The target is the TRAM domain of the ribosomal protein uS12 methylthiotransferase RimO from Mesorhizobium japonicum.

Target sequence: AKKVGKRLPVLIDEAHGTSAKGRTKYDAPEIDGSVHIQSRRPMRAGDIVTVKIERADAYDLYGSAV

Starting nanobody, numbered sequentially along the chain: EVQLQESGGGLVQAGGSLRLSCAASGSLSNVDYFGWYRQAPGKQREVVAVIYDNGNTMYVDSVKGRFTISRDNAKNTVYLQMNSLKPEDTAVYYCNVEYDVDTDEDEWGKGTLVTVSS

The predicted pose of the binder on its target:
């Protein structure tokens, strides 16, 4: 299914300033691509944040923390 | 419209266990995932655990190995088994459901209070 426009829970793998990268874990880890997240709020590895997906490429999703 | 009712909270000693239930009523279609959330006093509500429509689960690291989310589709009920509870798990716990539809609906139940004494 098309994921642009959806809000997905994302487990944060790493966070640097206003940027973070995580996974949804809907499928096995080697199948799911990365989710790239922008937020002005602090994000930390190991947390789950809800992300509104704004863009996708062949492998990855991009969005903002909501 | 879907209504969610959480239950199972209470006062428990550190190291103890509780099982929370979330009964869903109303029309459930195109459910993407259920989530358990919690809000401690003075903090923002945070996601604790997620169960997807395919049965896969996801947990914040702070509860991995201690909490288990599960679902009984016949009863439209989602559970959170909480073991090895710590005082920092003290919070009001809520469940929520996300549909694979474009909606602004953001309804929460009253939640169920979990207090873990040291």
């Amino acid at each position: 299914a098309k994921k642009v426009g959806k809000r997905l829970p994302v487990l944060i793998d790493e966070a640097h300033g206003t940027s973070a990268k995580g996974r949804t874990k809907y499928d096995a880890p080697e199948i799911d691509g990365s989710v790239h997240i922008q937020s002005r709020r602090p994000m930390r590895a190991g947390d789950i944040v809800t992300v509104k997906i704004e863009r996708a490429d062949a492998y990855d999703l991009y969005g903002s923390a909501v | 419209e879907v209504q969610l009712q959480e239950s199972g909270g209470g006062l428990v000693q550190a190291g103890g266990s509780l099982r929370l239930s979330c009964a869903a009523s109303g029309s459930l279609s195109n459910v993407d995932y259920f989530g358990w959330y919690r809000q401690a006093p003075g903090k923002q509500r945070e996601v604790v655990a997620v169960i997807y429509d395919n049965g896969n689960t996801m947990y914040v690291d702070s509860v991995k190995g201690r909490f288990t989310i599960s679902r009984d589709n016949a009863k439209n009920t989602v559970y959170l088994q909480m073991n090895s509870l710590k005082p920092e798990d003290t919070a009001v716990y809520y469940c929520n459901v996300e549909y694979d539809v474009d909606t602004d609906e953001d309804e929460w139940g009253k939640g169920t209070l979990v207090t873990v004494s040291s």

Every structure and binding outcome here is a prediction from a modelled interface, not a measurement.

The first trial is Y33F in CDR1, where the tyrosine hydrogen-bonds to the backbone of target R7 and rests against P9. The prediction places it far below the starting design, our baseline. No reliable binding pose emerges. The missing hydroxyl is the obvious suspect, though one hydrogen bond may not explain so large a drop.

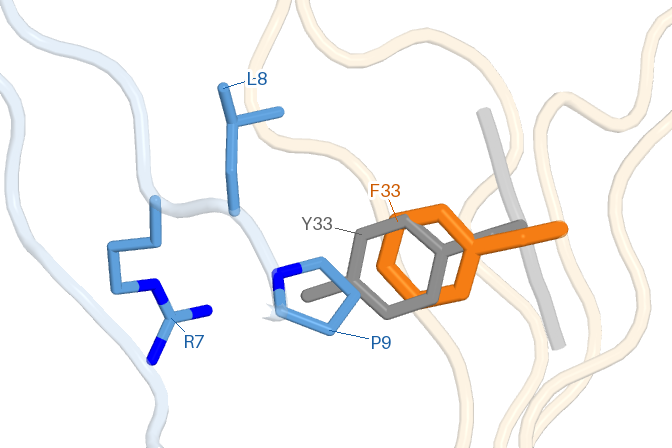
Y33F beside target R7, L8 and P9, with the old side chain gray, the new one orange and target residues blue. Only one of the repeated predictions is pictured each time, with dashes for its possible hydrogen bonds; a bond that most other predictions lack is treated as absent in the text.

M58E changes a CDR2 methionine that lies across target P9, V10, L11, K25 and I48. The computed verdict is a large loss. The model cannot place the nanobody with confidence, probably because burying a carboxylate in this mostly nonpolar patch is costly.

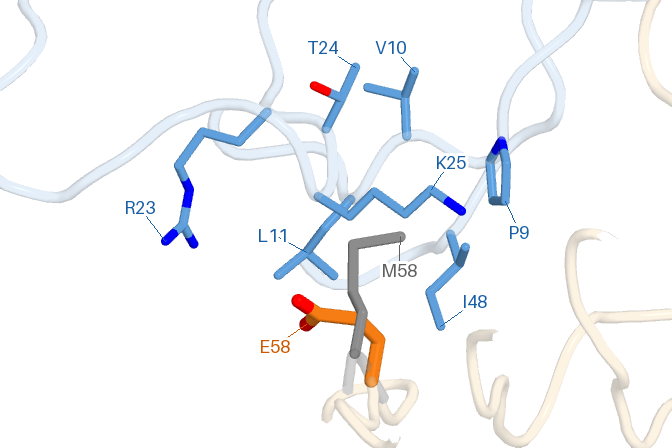
M58E among target P9, V10, L11, K25 and I48.

Y52L replaces a CDR2 ring that contacts target P9, K25 and Y26. This variant is predicted to bind more strongly and becomes the baseline. Leucine keeps the same partners while the binder adjusts around it: D32 gains a backbone hydrogen bond with target Y26, and E98 meets target R7. Meanwhile Y33 loses its bond to R7, which is evidently dispensable here, and M58 leaves target I48. The smaller side chain may let the surfaces settle together better.

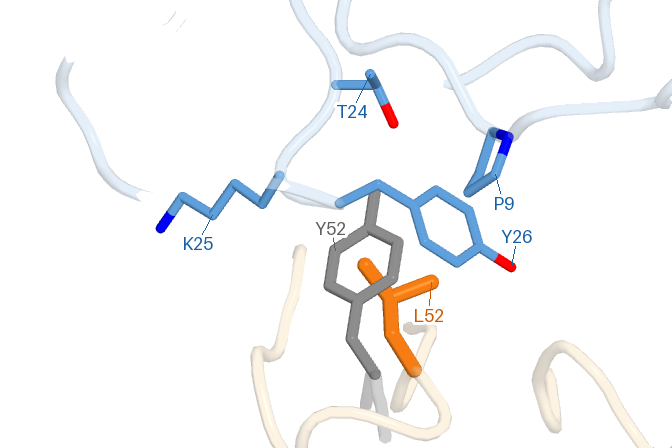
Y52L against target P9, K25 and Y26.

L52Y/D102Q restores the tyrosine facing target P9, K25 and Y26 and neutralizes a CDR3 aspartate that forms salt bridges with target R7 and K52. The model estimates that binding is greatly diminished, and it finds no convincing pose. Since this is simply the starting design plus D102Q, the lost charge probably adds to the cost of the reversion.

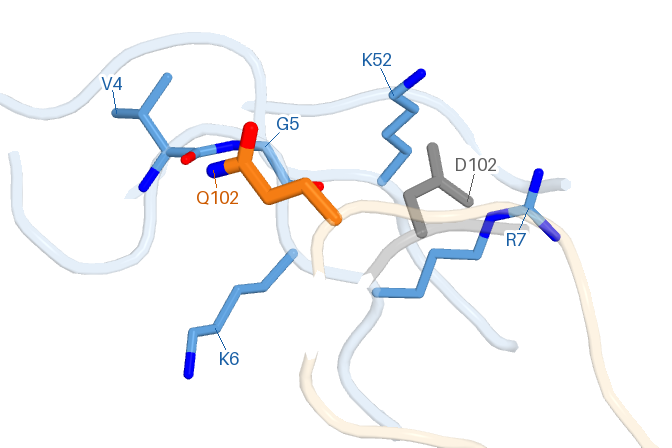
D102Q laid onto the earlier pose, near target K6, R7 and K52.

N54D alters a CDR2 asparagine that hydrogen-bonds to the backbone of target K25 and Y26. Modelling puts it far below the baseline, with no dependable pose. Aspartate has nearly the same shape but lacks the amide donor, so it would be a poor partner for backbone carbonyls.

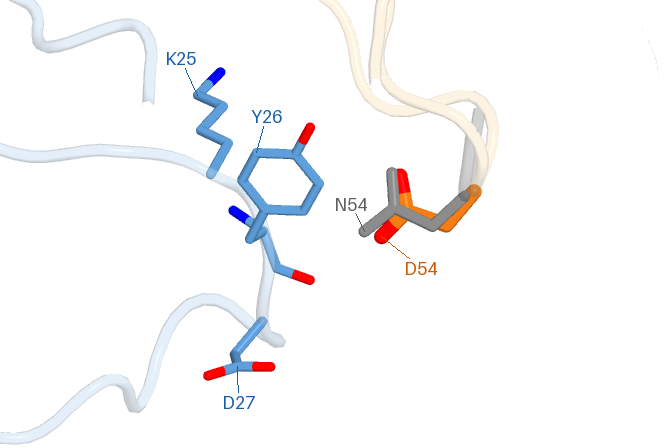
N54D laid onto the earlier pose, beside target K25, Y26 and D27.

D104E lengthens a CDR3 acid that only grazes target R7. The predicted effect is neutral, and the baseline keeps D104. The glutamate makes no lasting contact, which suggests that this position contributes little.

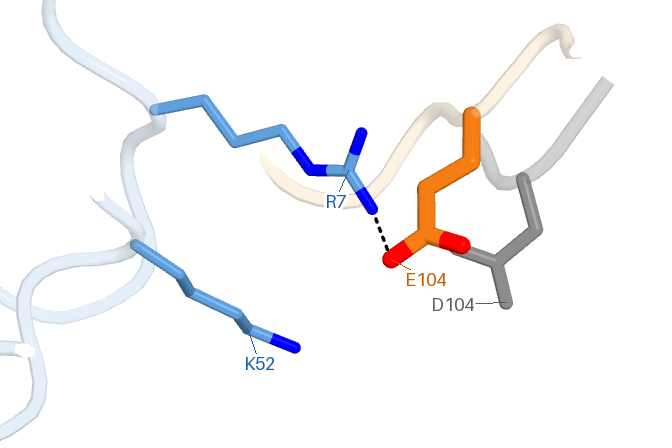
D104E near target R7 and K52.

M58Y puts a ring where methionine now touches target P9, V10, L11, T24 and K25. The variant is expected to bind far less strongly, and its placement is uncertain. Tyrosine offers plenty of nonpolar surface, so the trouble is likely shape: a rigid ring cannot follow the patch as a flexible chain can.

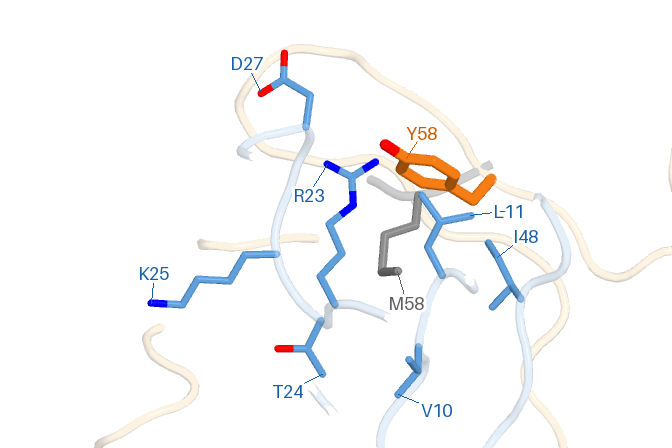
M58Y among target V10, L11, T24, K25 and I48.

Y33V shrinks the CDR1 tyrosine, which in this baseline leans on target P9 and Y26. The model estimates weaker binding. Valine keeps only P9, and binder D102 loses its salt bridges to target R7 and K52. Bulk at position 33 may help hold an orientation in which CDR3 can reach the target.

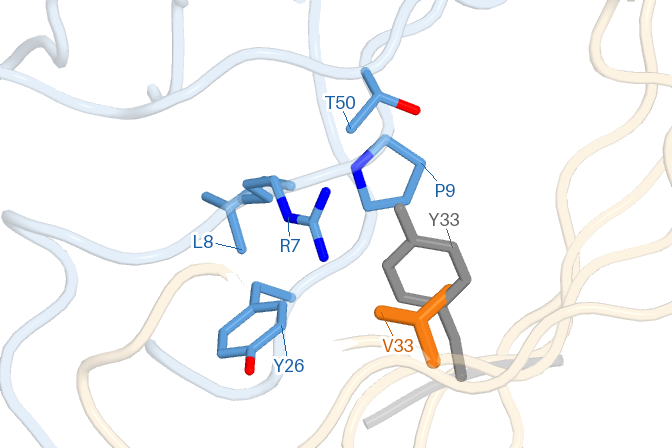
Y33V beside target R7, P9, Y26 and T50.

N54R/D102Y replaces both the asparagine bonded to the target's K25 and Y26 backbone and the aspartate paired with its R7 and K52. The prediction ranks the pair far below the baseline, without a trustworthy pose. Both mutations make the binder more positive opposite basic residues, and either could be responsible.

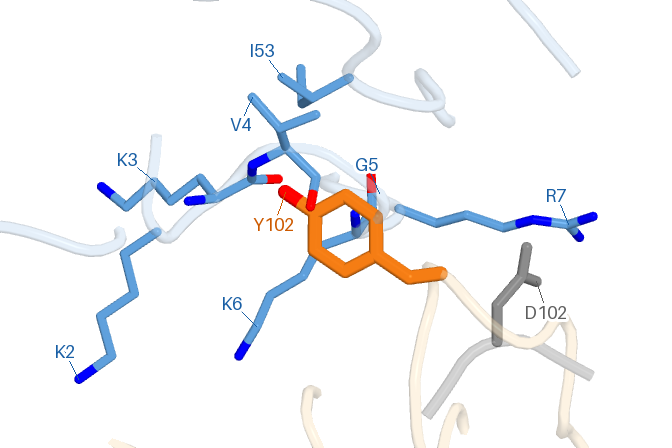
D102Y laid onto the earlier pose, near target G5, K6 and R7.

Y59I changes a CDR2 residue that just brushes target L11 and I48. The computed result is about even, and the mutation is not carried forward. Isoleucine makes the same glancing contacts. Binder D100 loses its salt bridge to target K6, apparently at little cost.

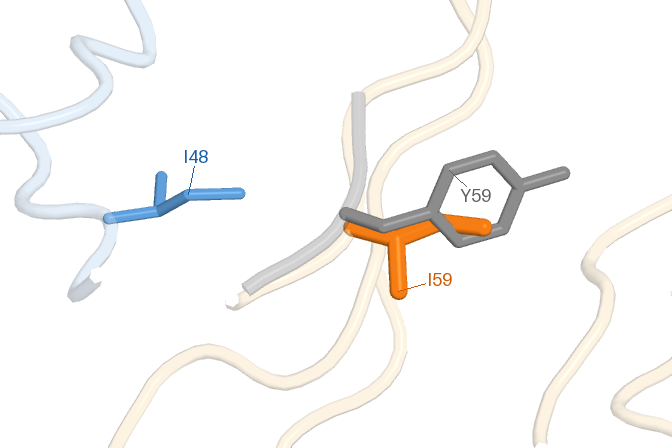
Y59I next to target I48.

D32E/D102Y extends the CDR1 aspartate that has a backbone hydrogen bond with target Y26, and again removes the acid bridging target R7 and K52. This variant is predicted to bind less strongly. E32 keeps the backbone bond and Y102 settles against target G5 and K6, but binder E98 and D100 lose hold of R7 and K6, respectively. The new packing seems a poor trade for the salt bridges, although D32E may share the blame. That a pose survives with Y102 also hints that N54R contributes to the earlier collapse.

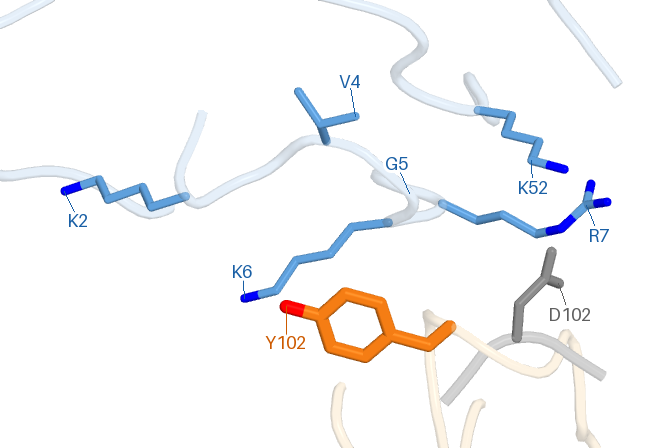
D102Y near target G5, K6, R7 and K52.

Y33W/L52F enlarges two residues that both touch target P9 and Y26, with the leucine also reaching K25. The model estimates improved binding, and the pair enters the baseline. W33 hydrogen-bonds to the target's R7 backbone and covers P9 and T50, while F52 keeps the leucine's partners. Binder M58 regains target I48, and D32 exchanges its bond with target Y26 for a salt bridge to K6. The larger rings plausibly enclose the proline better, with the indole also supplying a donor, but neither mutation can be credited alone.

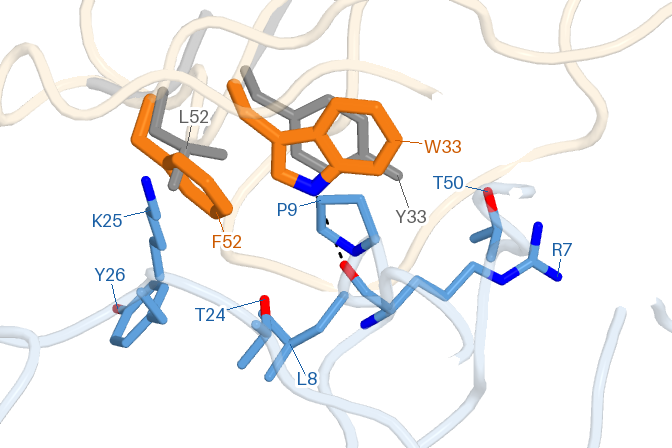
Y33W/L52F around target R7, P9, K25, Y26 and T50.

E98D/D100E shortens the CDR3 acid lying against target R7 and lengthens the one skimming target K6. The calculation places it below the new baseline. Neither replacement holds a steady contact, and binder M58 loses target L11, although D32 picks up target Y26. Charge is unchanged, so side-chain reach probably matters at one or both positions.

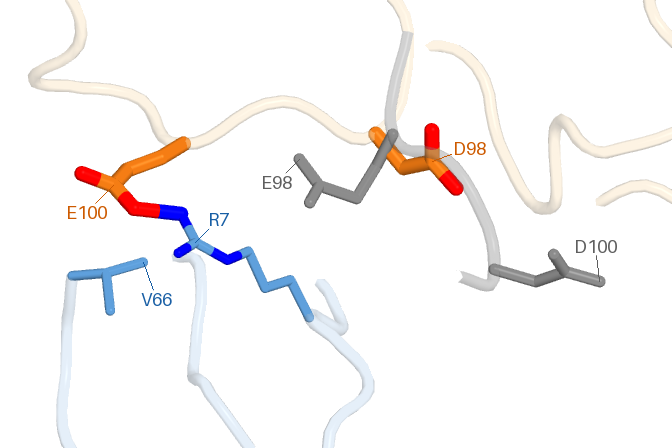
E98D/D100E with target R7 and V66, the old binder laid onto the new pose.

W33R/F52T replaces the tryptophan on target R7, P9 and T50 and the phenylalanine on P9, K25 and Y26. The predicted verdict is a heavy loss, with no well-defined complex. The likely causes, inseparable here, are stripping the rings from target P9 and bringing a positive charge near K6 and R7.

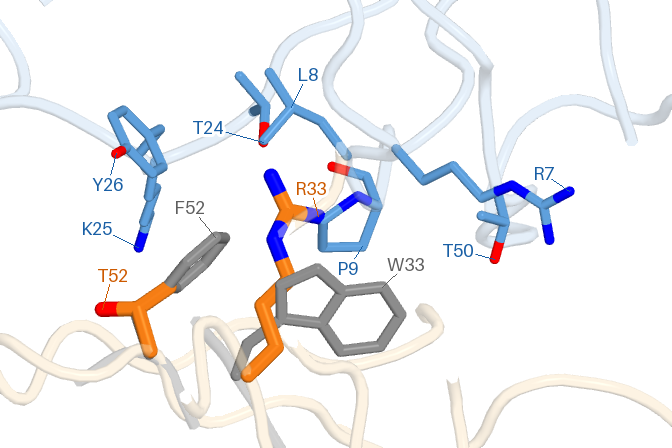
W33R/F52T laid onto the earlier pose, around target R7, P9, K25, Y26 and T50.

M58V/Y59W changes the methionine spanning target P9, V10, L11, T24, K25 and I48, along with its neighbor at the edge of L11 and I48. The variant is expected to bind much more weakly, and the model settles on no pose. Valine is probably too short to fill the patch, consistent with the other losses at position 58, but the bulky tryptophan could also interfere.

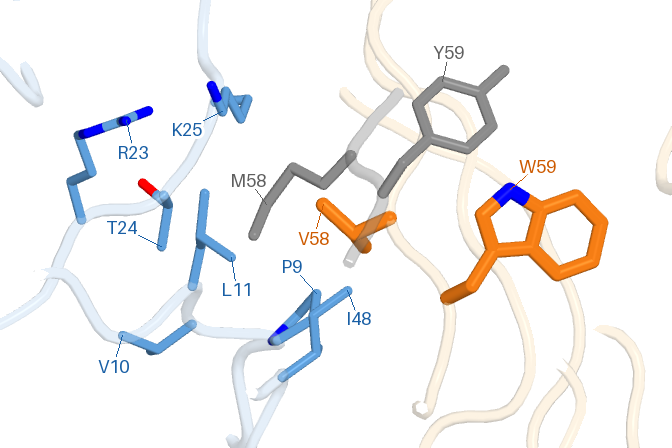
M58V/Y59W among target P9, V10, L11, T24, K25 and I48.

D32E, now alone, lengthens the aspartate paired with target K6. The model estimates reduced binding. Yet E32 keeps the salt bridge and adds a hydrogen bond and packing with target Y26, while binder W33 gains target L8. Binder T57 does lose a backbone hydrogen bond with target K25, but the contacts do not clearly explain the result.

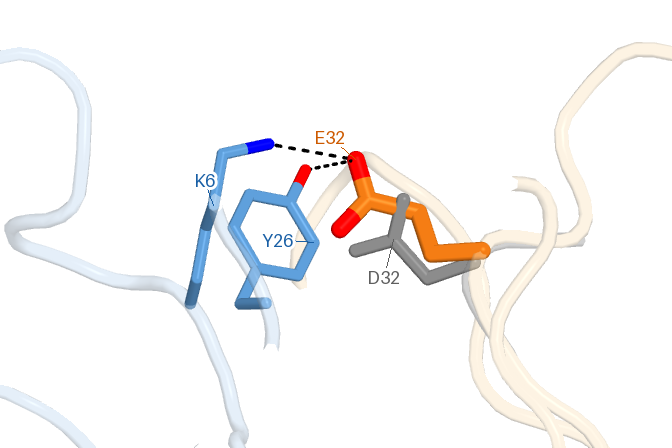
D32E beside target K6 and Y26.

The best design comes from the Y33W/L52F trial and differs from the start by Y33W/Y52F. It is predicted to bind far better than the starting nanobody, with moderate confidence in the modelled interface.

Final sequence: EVQLQESGGGLVQAGGSLRLSCAASGSLSNVDWFGWYRQAPGKQREVVAVIFDNGNTMYVDSVKGRFTISRDNAKNTVYLQMNSLKPEDTAVYYCNVEYDVDTDEDEWGKGTLVTVSS

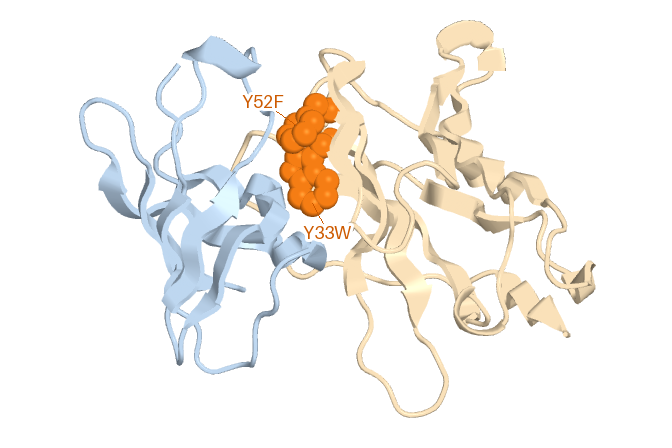
The whole final complex, with the target pale blue, the binder pale orange and the changed side chains W33 and F52 as orange spheres.

The predictions favor a binder that surrounds target P9 with nonpolar side chains. The best combination seen is tryptophan at 33, which also bonds to the target's R7 backbone, with phenylalanine at 52 and flexible methionine at 58. Binder V50 adds to this cluster, and V47 and V60 cover target I48, though none of these valines is varied. Around that core, the models prefer a neutral hydrogen-bond donor, asparagine, at 54 for the target's Y26 backbone. They also prefer acids of the existing lengths toward its basic residues: aspartate at 32 and, judging from paired mutations, probably glutamate at 98 and aspartate at 102.

Binder positions 59 and 104 tolerate the single mutations tried. The predictions disfavor a charge or a ring at 58, a charge at 54, phenylalanine or valine at 33, and removing the rings at 33 and 52 together. Even changes that look conservative can be costly when they remove a donor or shift a carboxylate.